A tyrosine stands out on the helical face of this target, its broad ring and hydroxyl offering both nonpolar contact and a hydrogen bond. The target is a WXG100 family type VII secretion target from Bacillaceae, possibly a single domain of it, and the binder is a nanobody of 125 residues.

Target sequence: MNEMDRFNQLMRSVMNTEGDCYAVQQLRGEMIQLMDQFTGIIHQTTNHVSEAAHDWKGKSADGFHRIMEEATDAFTSVYEHMNQMISGLQREEARLAELAAQLEEKARESIR

Starting nanobody: DVQLVESGGGLVNPGGSLRLSCAASGRTPSSYATGWFRQAPGKEREFVVAISRDGSTYDAVSLEGRFTISRDNAKNTVYLQINSLRPEDTAVYYCASMKILGTFSSRVVYVAYYWGQGTLVTVSS

In silico complex, binder last:
């Protein structure tokens, strides 16, 4: 393989890696938008329901607060998983950007 | 089973300061934080600031540091210091017992369980 053929092969790899990095960036952005919507639902639903139950007393109030704590645990689990996914995409984006930079350096070296 | 009582509201001049108190009674789970909310006439209740049991604080970005929260564990009381009061700060201030799930996009994610009855702060024009 001559120097120009290796350069062209490496630059195609750079372009593919940059394309993958862009796709990961797009997916991370979509997940962030979903997280914003989810946190808004948490606030609208649970806080308004708590406000409505503010003056309740006795066993009915205790049962309501127990149900709210159970729902909060479920919301927390989803929140934590979505955060983990967003963080994972950020790490993959960084990995692909570094890989593209390394391939580009190799391509520059192939035509010296 | 938790009761929260706010106090310290009143009429103040613009530029003044006010300290609100939130006294808690009854059994409070150790994981609960205490937060302050406010509701201006015709608006929805909005988050102001919170302090968790470990002392970590969370505040709304738009408050420009004018609101400081603190806790006195011996009195089971949380305080809100409001400085440089503006007419826009006129609202009923509520304290709440709440769980903080975390932060996202520079805002606090929370669920409030117990509310006080509120204390009115009026900033004169």
């Amino acid at each position: 393989m001559n120097e120009m053929d290796r350069f062209n092969q490496l630059m195609r790899s750079v372009m593919n890696t940059e394309g993958d990095c862009y796709a990961v960036q797009q997916l991370r952005g979509e997940m962030i938008q979903l997280m914003d919507q989810f946190t808004g639902i948490i606030h609208q639903t649970t806080n308004h329901v708590s406000e409505a139950a503010h003056d309740w007393k006795g066993k009915s109030a205790d049962g309501f607060h127990r149900i709210m704590e159970e729902a909060t645990d479920a919301f927390t689990s989803v929140y934590e998983h979505m955060n983990q996914m967003i963080s994972g995409l950020q790490r993959e984006e960084a990995r692909l950007a570094e890989l593209a930079a390394q391939l580009e350096e190799k391509a520059r070296e192939s035509i010296r | 089973d938790v009761q929260l009582v706010e106090s310290g509201g009143g009429l103040v001049n613009p530029g003044g300061s006010l300290r609100l108190s939130c006294a808690a009674s009854g059994r409070t789970p150790s994981s609960y934080a205490t937060g302050w909310f406010r509701q201006a006439p015709g608006k929805e209740r909005e988050f102001v600031v919170a302090i968790s049991r470990d002392g970590s604080t969370y505040d709304a970005v738009s408050l420009e540091g004018r609101f400081t929260i603190s806790r006195d564990n011996a009195k089971n009381t949380v305080y809100l210091q409001i400085n440089s009061l503006r007419p826009e700060d006129t609202a009923v201030y509520y304290c709440a017992s709440m769980k903080i799930l975390g932060t996202f996009s520079s805002r606090v994610v929370y669920v409030a369980y117990y509310w006080g009855q509120g204390t009115l702060v009026t900033v004169s024009s």

Positions are numbered sequentially along each chain, not by an antibody scheme. All structures and binding effects here are computed, and only experiments could confirm them.

The tyrosine is the target's Y79. The nanobody meets it mainly through the CDR3 loop, which lies along the target's helices. Each variant adds one mutation to the current lead, initially the starting nanobody.

## Variant 1: position 101

Changing L to F at position 101, in CDR3, leaves the modelled interaction about as strong. The leucine rests against the target's T76 and Y79, and the larger ring also reaches I42, T72 and F75. Meanwhile the binder's T103 loses its backbone hydrogen bond to Y79, which may offset the gain. The mutation is not kept.

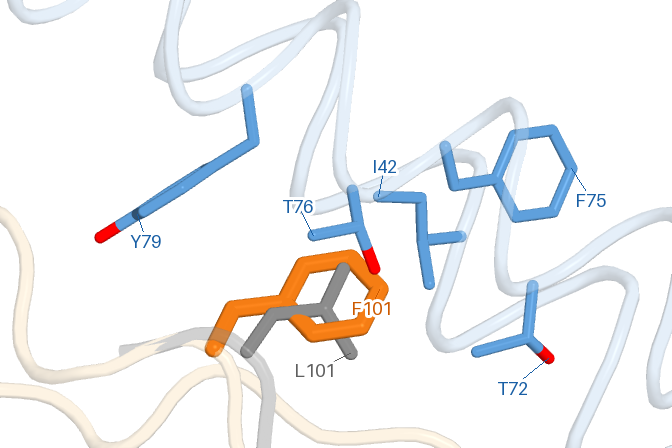
L to F at position 101 beside target I42, T72, F75, T76 and Y79, with the old side chain gray, the new one orange and target residues blue. In every panel, a dashed line is a polar contact in that particular model; some don't hold up in repeat predictions, and the text doesn't count them.

## Variant 2: position 101

L to Y at position 101 gives a far poorer predicted binder, with no reliable placement on the target. Tyrosine differs from the tolerated phenylalanine only by a hydroxyl, so the likely problem is a polar group in the largely nonpolar patch beside the target's F75 and Y79.

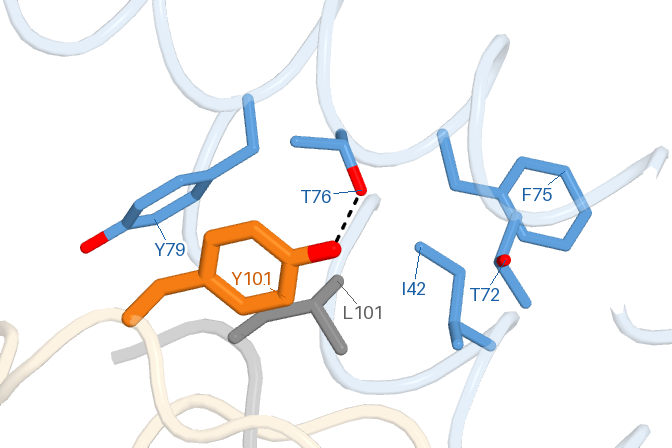
L to Y at position 101, with target I42, T72, F75, T76 and Y79.

## Variant 3: position 102

With G to R at position 102, the modelled interaction gets much weaker. This CDR3 glycine only grazes the target's Y79, and the arginine variant has no dependable bound structure. The loop may need glycine's small size or its backbone freedom here.

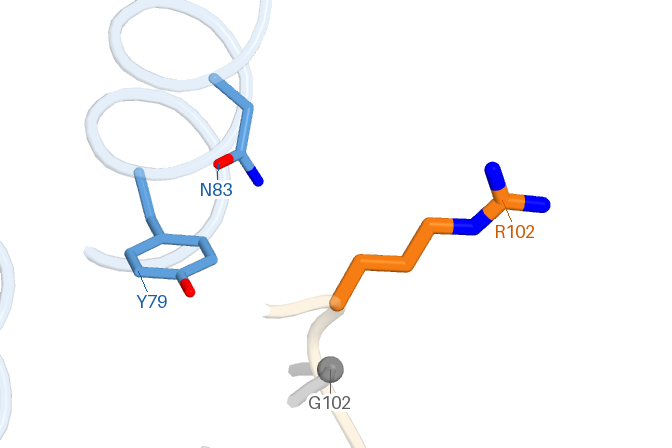
G to R at position 102, near target Y79 and N83.

## Variant 4: position 109

V to Y at position 109 is far inferior by the score. The valine, in CDR3, sits against the target's T39 and Y79. With tyrosine the binding geometry becomes uncertain, plausibly because a long ring cannot fit where a compact side chain does.

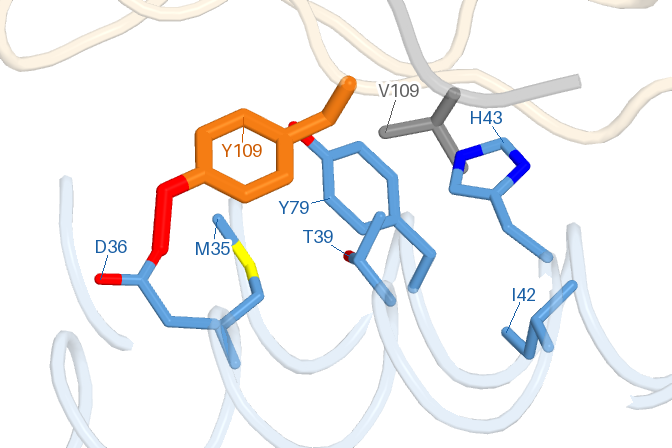
V to Y at position 109, with target M35, D36, T39, I42, H43 and Y79.

## Variant 5: position 113

Mutating Y to D at position 113 makes a much poorer predicted binder. This CDR3 tyrosine lies against the target's M68, E69 and T72 and hydrogen-bonds to T72. No trustworthy complex emerges with aspartate, which removes the ring and probably brings a negative charge too near the target's E69.

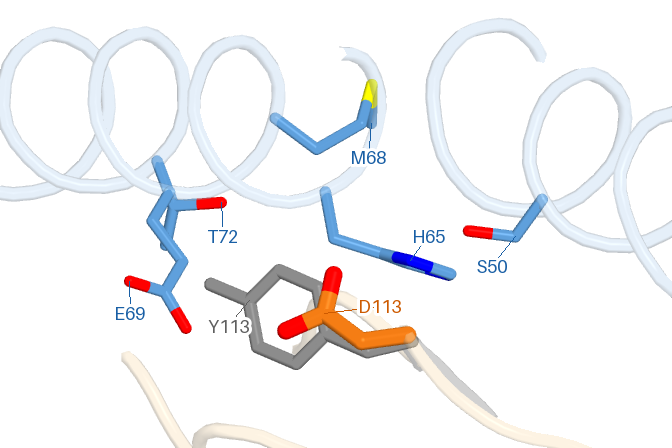
Y to D at position 113, overlaid on the earlier design's pose, with target S50, H65, M68, E69 and T72.

## Variant 6: position 108

V to Y at position 108 is level with the current lead by the score. Either side chain merely brushes the target's H43, so this CDR3 position seems to face mostly away. Elsewhere, the binder's F104 gains contact with target T39 and its R45 loses a salt bridge to target E51, with no net benefit.

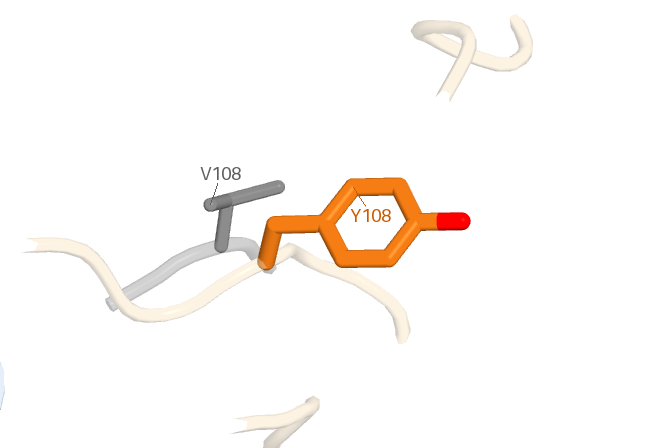
V to Y at position 108, with no target residue near enough to be drawn.

## Variant 7: position 99

The modelled interaction gets far weaker with K to E at position 99. This CDR3 lysine touches the target's T72 and forms a salt bridge with D73. Glutamate would turn that attraction into repulsion, which may explain why the variant cannot be placed with confidence.

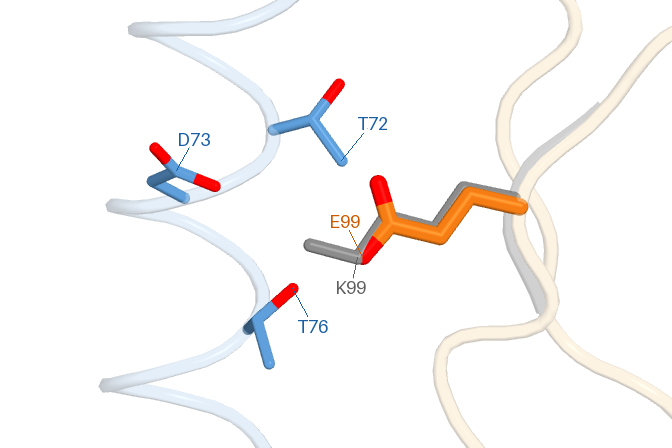
K to E at position 99, overlaid on the earlier design's pose, with target T72, D73 and T76.

## Variant 8: position 109

V to F at position 109 yields a far poorer predicted binder, again without a credible bound arrangement. Phenylalanine has no hydroxyl yet fares like tyrosine, which points to bulk as the obstacle in the valine's space by the target's T39 and Y79.

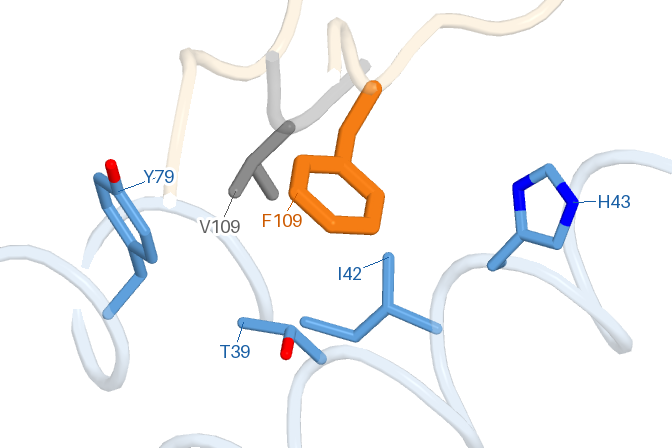
V to F at position 109, with target T39, I42, H43 and Y79.

## Variant 9: position 102

G to D at position 102 is inferior by the score. Unlike glycine, aspartate presses against the target's Y79 and hydrogen-bonds to it. However, the binder's T103 loses its backbone bond to Y79, and its F104 loses target I32. Taken with the arginine result, this suggests that a side chain here disturbs the loop, even when it makes a bond of its own.

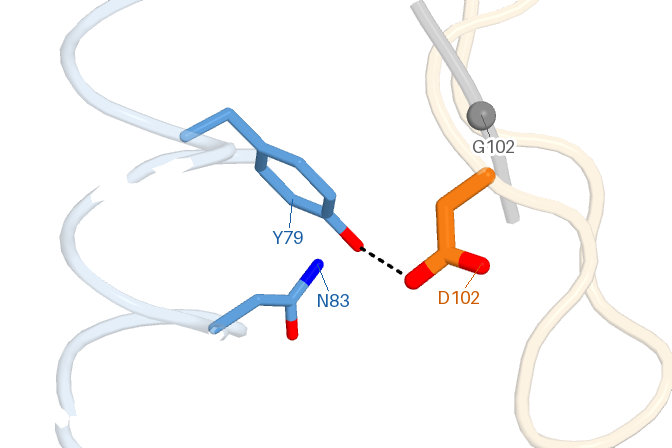
G to D at position 102, near target Y79 and N83.

## Variant 10: position 104

Changing F to R at position 104 weakens the modelled interaction. This CDR3 phenylalanine covers the target's I32, M35 and D36. Arginine keeps M35, touches Y79 and forms a salt bridge with D36, but gives up I32, while the binder's T103 and Y113 lose hydrogen bonds. An exposed salt bridge apparently cannot replace the ring's nonpolar contact.

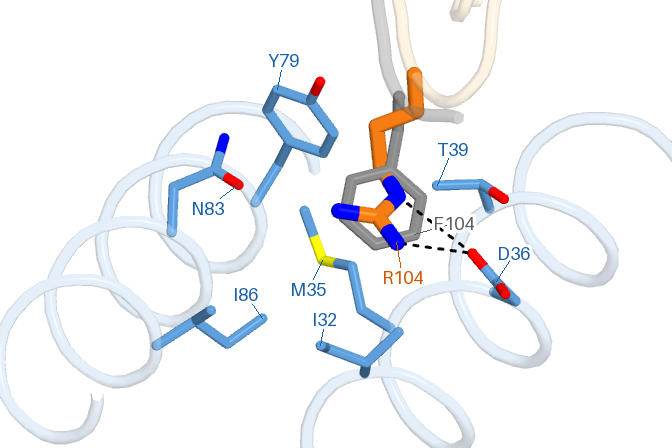
F to R at position 104, with target I32, M35, D36, T39, Y79, N83 and I86.

## Variant 11: position 99

K to D at position 99 is far inferior by the score. The lysine's salt bridge to the target's D73 cannot form, and the complex is left poorly defined. Both acids fare alike despite their different lengths, so charge is the likelier cause.

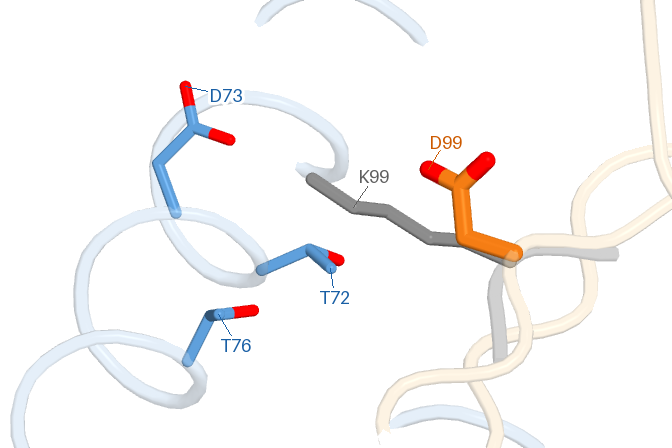
K to D at position 99, overlaid on the earlier design's pose, with target T72, D73 and T76.

## Variant 12: position 101

With L to S at position 101, the nanobody is a much poorer predicted binder and has no convincing pose. Serine is probably too short and polar to replace leucine against the target's T76 and Y79. As with tyrosine, a hydroxyl seems unwelcome here.

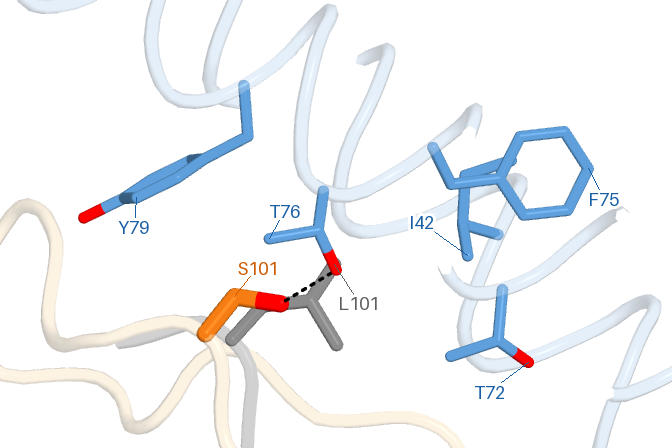
L to S at position 101, with target I42, T72, F75, T76 and Y79.

## Variant 13: position 104

F to M at position 104 makes the modelled interaction weaker. Methionine holds the target's M35 and D36 but, like arginine, misses I32. The binder's R45 also loses its salt bridge to target E51. Being nonpolar seems insufficient at 104, where the breadth of the ring may matter.

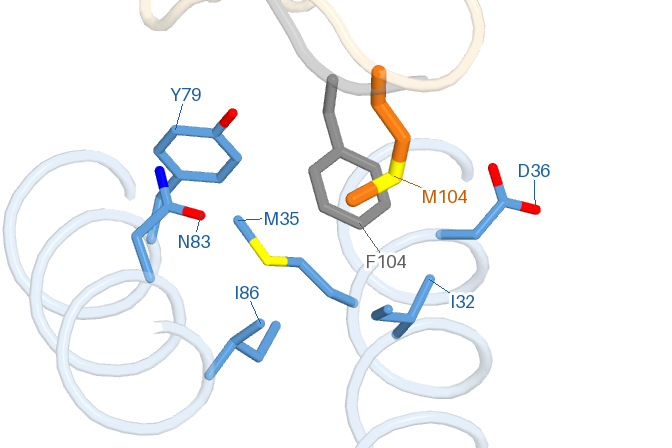
F to M at position 104, with target I32, M35, D36, Y79, N83 and I86.

## Variant 14: position 110

Y to W at position 110, in CDR3, is an equally good predicted binder, so the current lead stands. Both residues lie against the target's H43 and bond to it through the backbone. Tryptophan adds a further hydrogen bond to H43 and trades target N47 for T46, while the bond to target S50 passes from the binder's A112 to W115. These exchanges appear to balance.

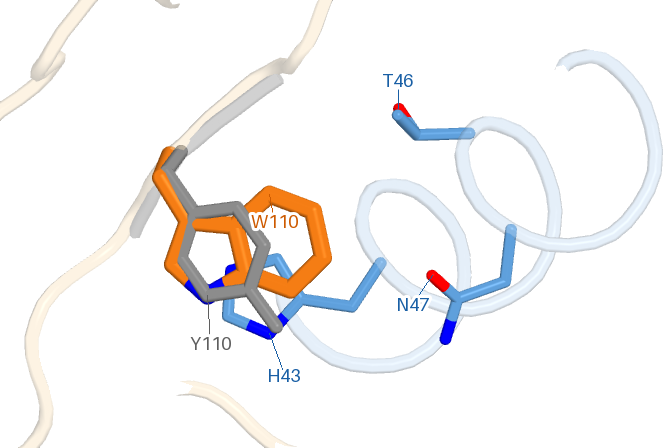
Y to W at position 110, with target H43, T46 and N47.

## Variant 15: position 111

With V to L at position 111, the modelled interaction gets much stronger. The CDR3 valine touches the target's T46 and T72, whereas leucine reaches I42, T45, M68, T72 and F75. One extra carbon probably lets it fill the hydrophobic groove between the helices. The gain comes despite the loss of the hydrogen bond from binder Y32 to target E69 and the salt bridge from binder R45 to target E51. This variant becomes the current lead.

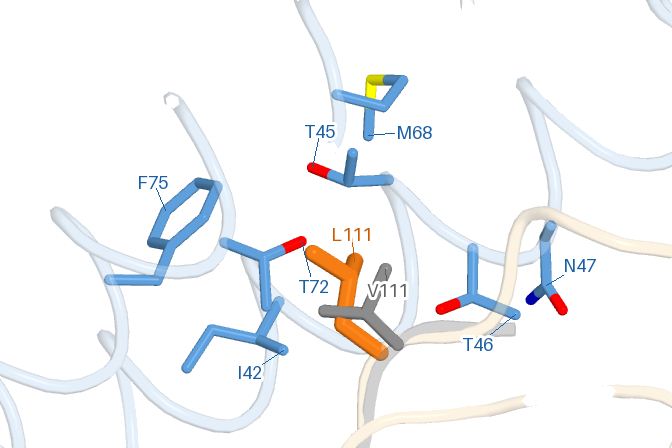
V to L at position 111, with target I42, T45, T46, N47, M68, T72 and F75.

## Variant 16: position 101

L to M at position 101 leaves the modelled interaction essentially unchanged. In the current lead, leucine contacts the target's F75, T76 and Y79, and methionine adds I42. The patch seems to accept differently shaped nonpolar side chains without rewarding extra reach, so leucine stays.

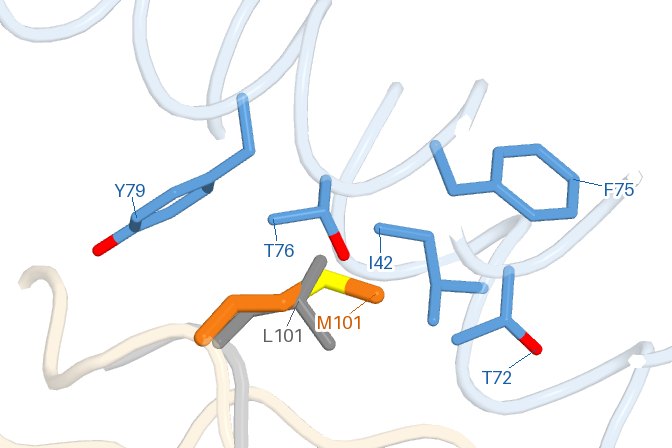
L to M at position 101, with target I42, T72, F75, T76 and Y79.

## Variant 17: position 113

Y to H at position 113 is superior by the score. In the current lead, tyrosine lies against the target's H65 and M68. Histidine keeps both and adds backbone and side-chain hydrogen bonds to H65. The binder's Y114 gains a hydrogen bond to target E69, although its L111 loses target T45 and T72. Unlike aspartate, histidine retains a ring and avoids a negative charge, and the new bonds plausibly supply the gain. This variant is now the current lead.

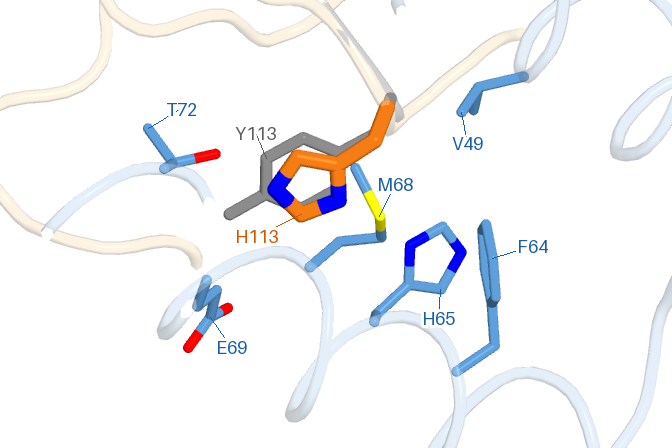
Y to H at position 113, with target V49, F64, H65, M68, E69 and T72.

## Variant 18: position 101

L to F at position 101, now alongside L111 and H113, is neither a better nor a poorer predicted binder. The ring adds the target's I42 to leucine's contacts with F75, T76 and Y79. The binder's S105 gains a hydrogen bond to target D36, but its T103 again loses the backbone bond to Y79. The mutation is not kept.

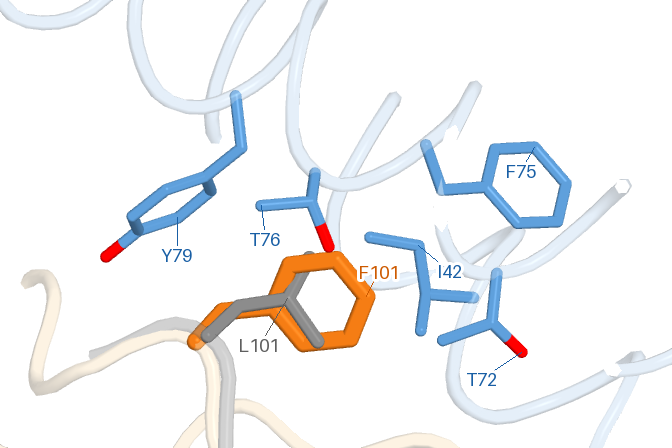
L to F at position 101 in the updated lead, with target I42, T72, F75, T76 and Y79.

## What the target wants from a binder

The best design overall carries V to L at position 111 and Y to H at position 113. It is a far better predicted binder than the start, and its interface is modelled with confidence.

Final nanobody: DVQLVESGGGLVNPGGSLRLSCAASGRTPSSYATGWFRQAPGKEREFVVAISRDGSTYDAVSLEGRFTISRDNAKNTVYLQINSLRPEDTAVYYCASMKILGTFSSRVVYLAHYWGQGTLVTVSS

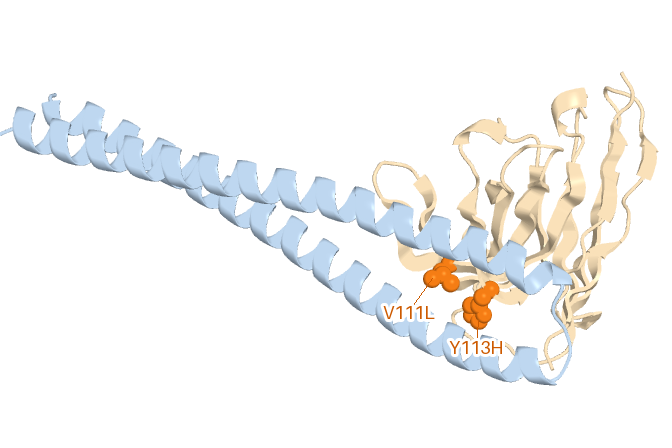
The whole final complex, with the target pale blue, the binder pale orange and the side chains that differ from the start as orange spheres.

The predictions favor a CDR3 that lays well-fitted nonpolar side chains along the target's helices. They prefer leucine at binder position 111, against target I42 and F75, and phenylalanine at 104, over target I32 and M35. Position 101, beside target F75, T76 and Y79, accepts leucine, methionine or phenylalanine. Position 109 does best with its compact valine, and 102 with glycine.

Among polar contacts, the predictions favor histidine at binder position 113, bonded to target H65. Lysine is preferred to either acid at 99, although its salt bridge to target D73 is absent from the final model. Position 110 takes tyrosine or tryptophan against target H43, and 108 tolerates valine or tyrosine.

They argue against acids at binder positions 99 and 113, hydroxyls at 101, aromatic rings at 109, charged replacements for the glycine at 102, and flexible chains in place of the ring at 104. On this surface, a new hydrogen bond or salt bridge appears to help only when the surrounding fit is largely preserved.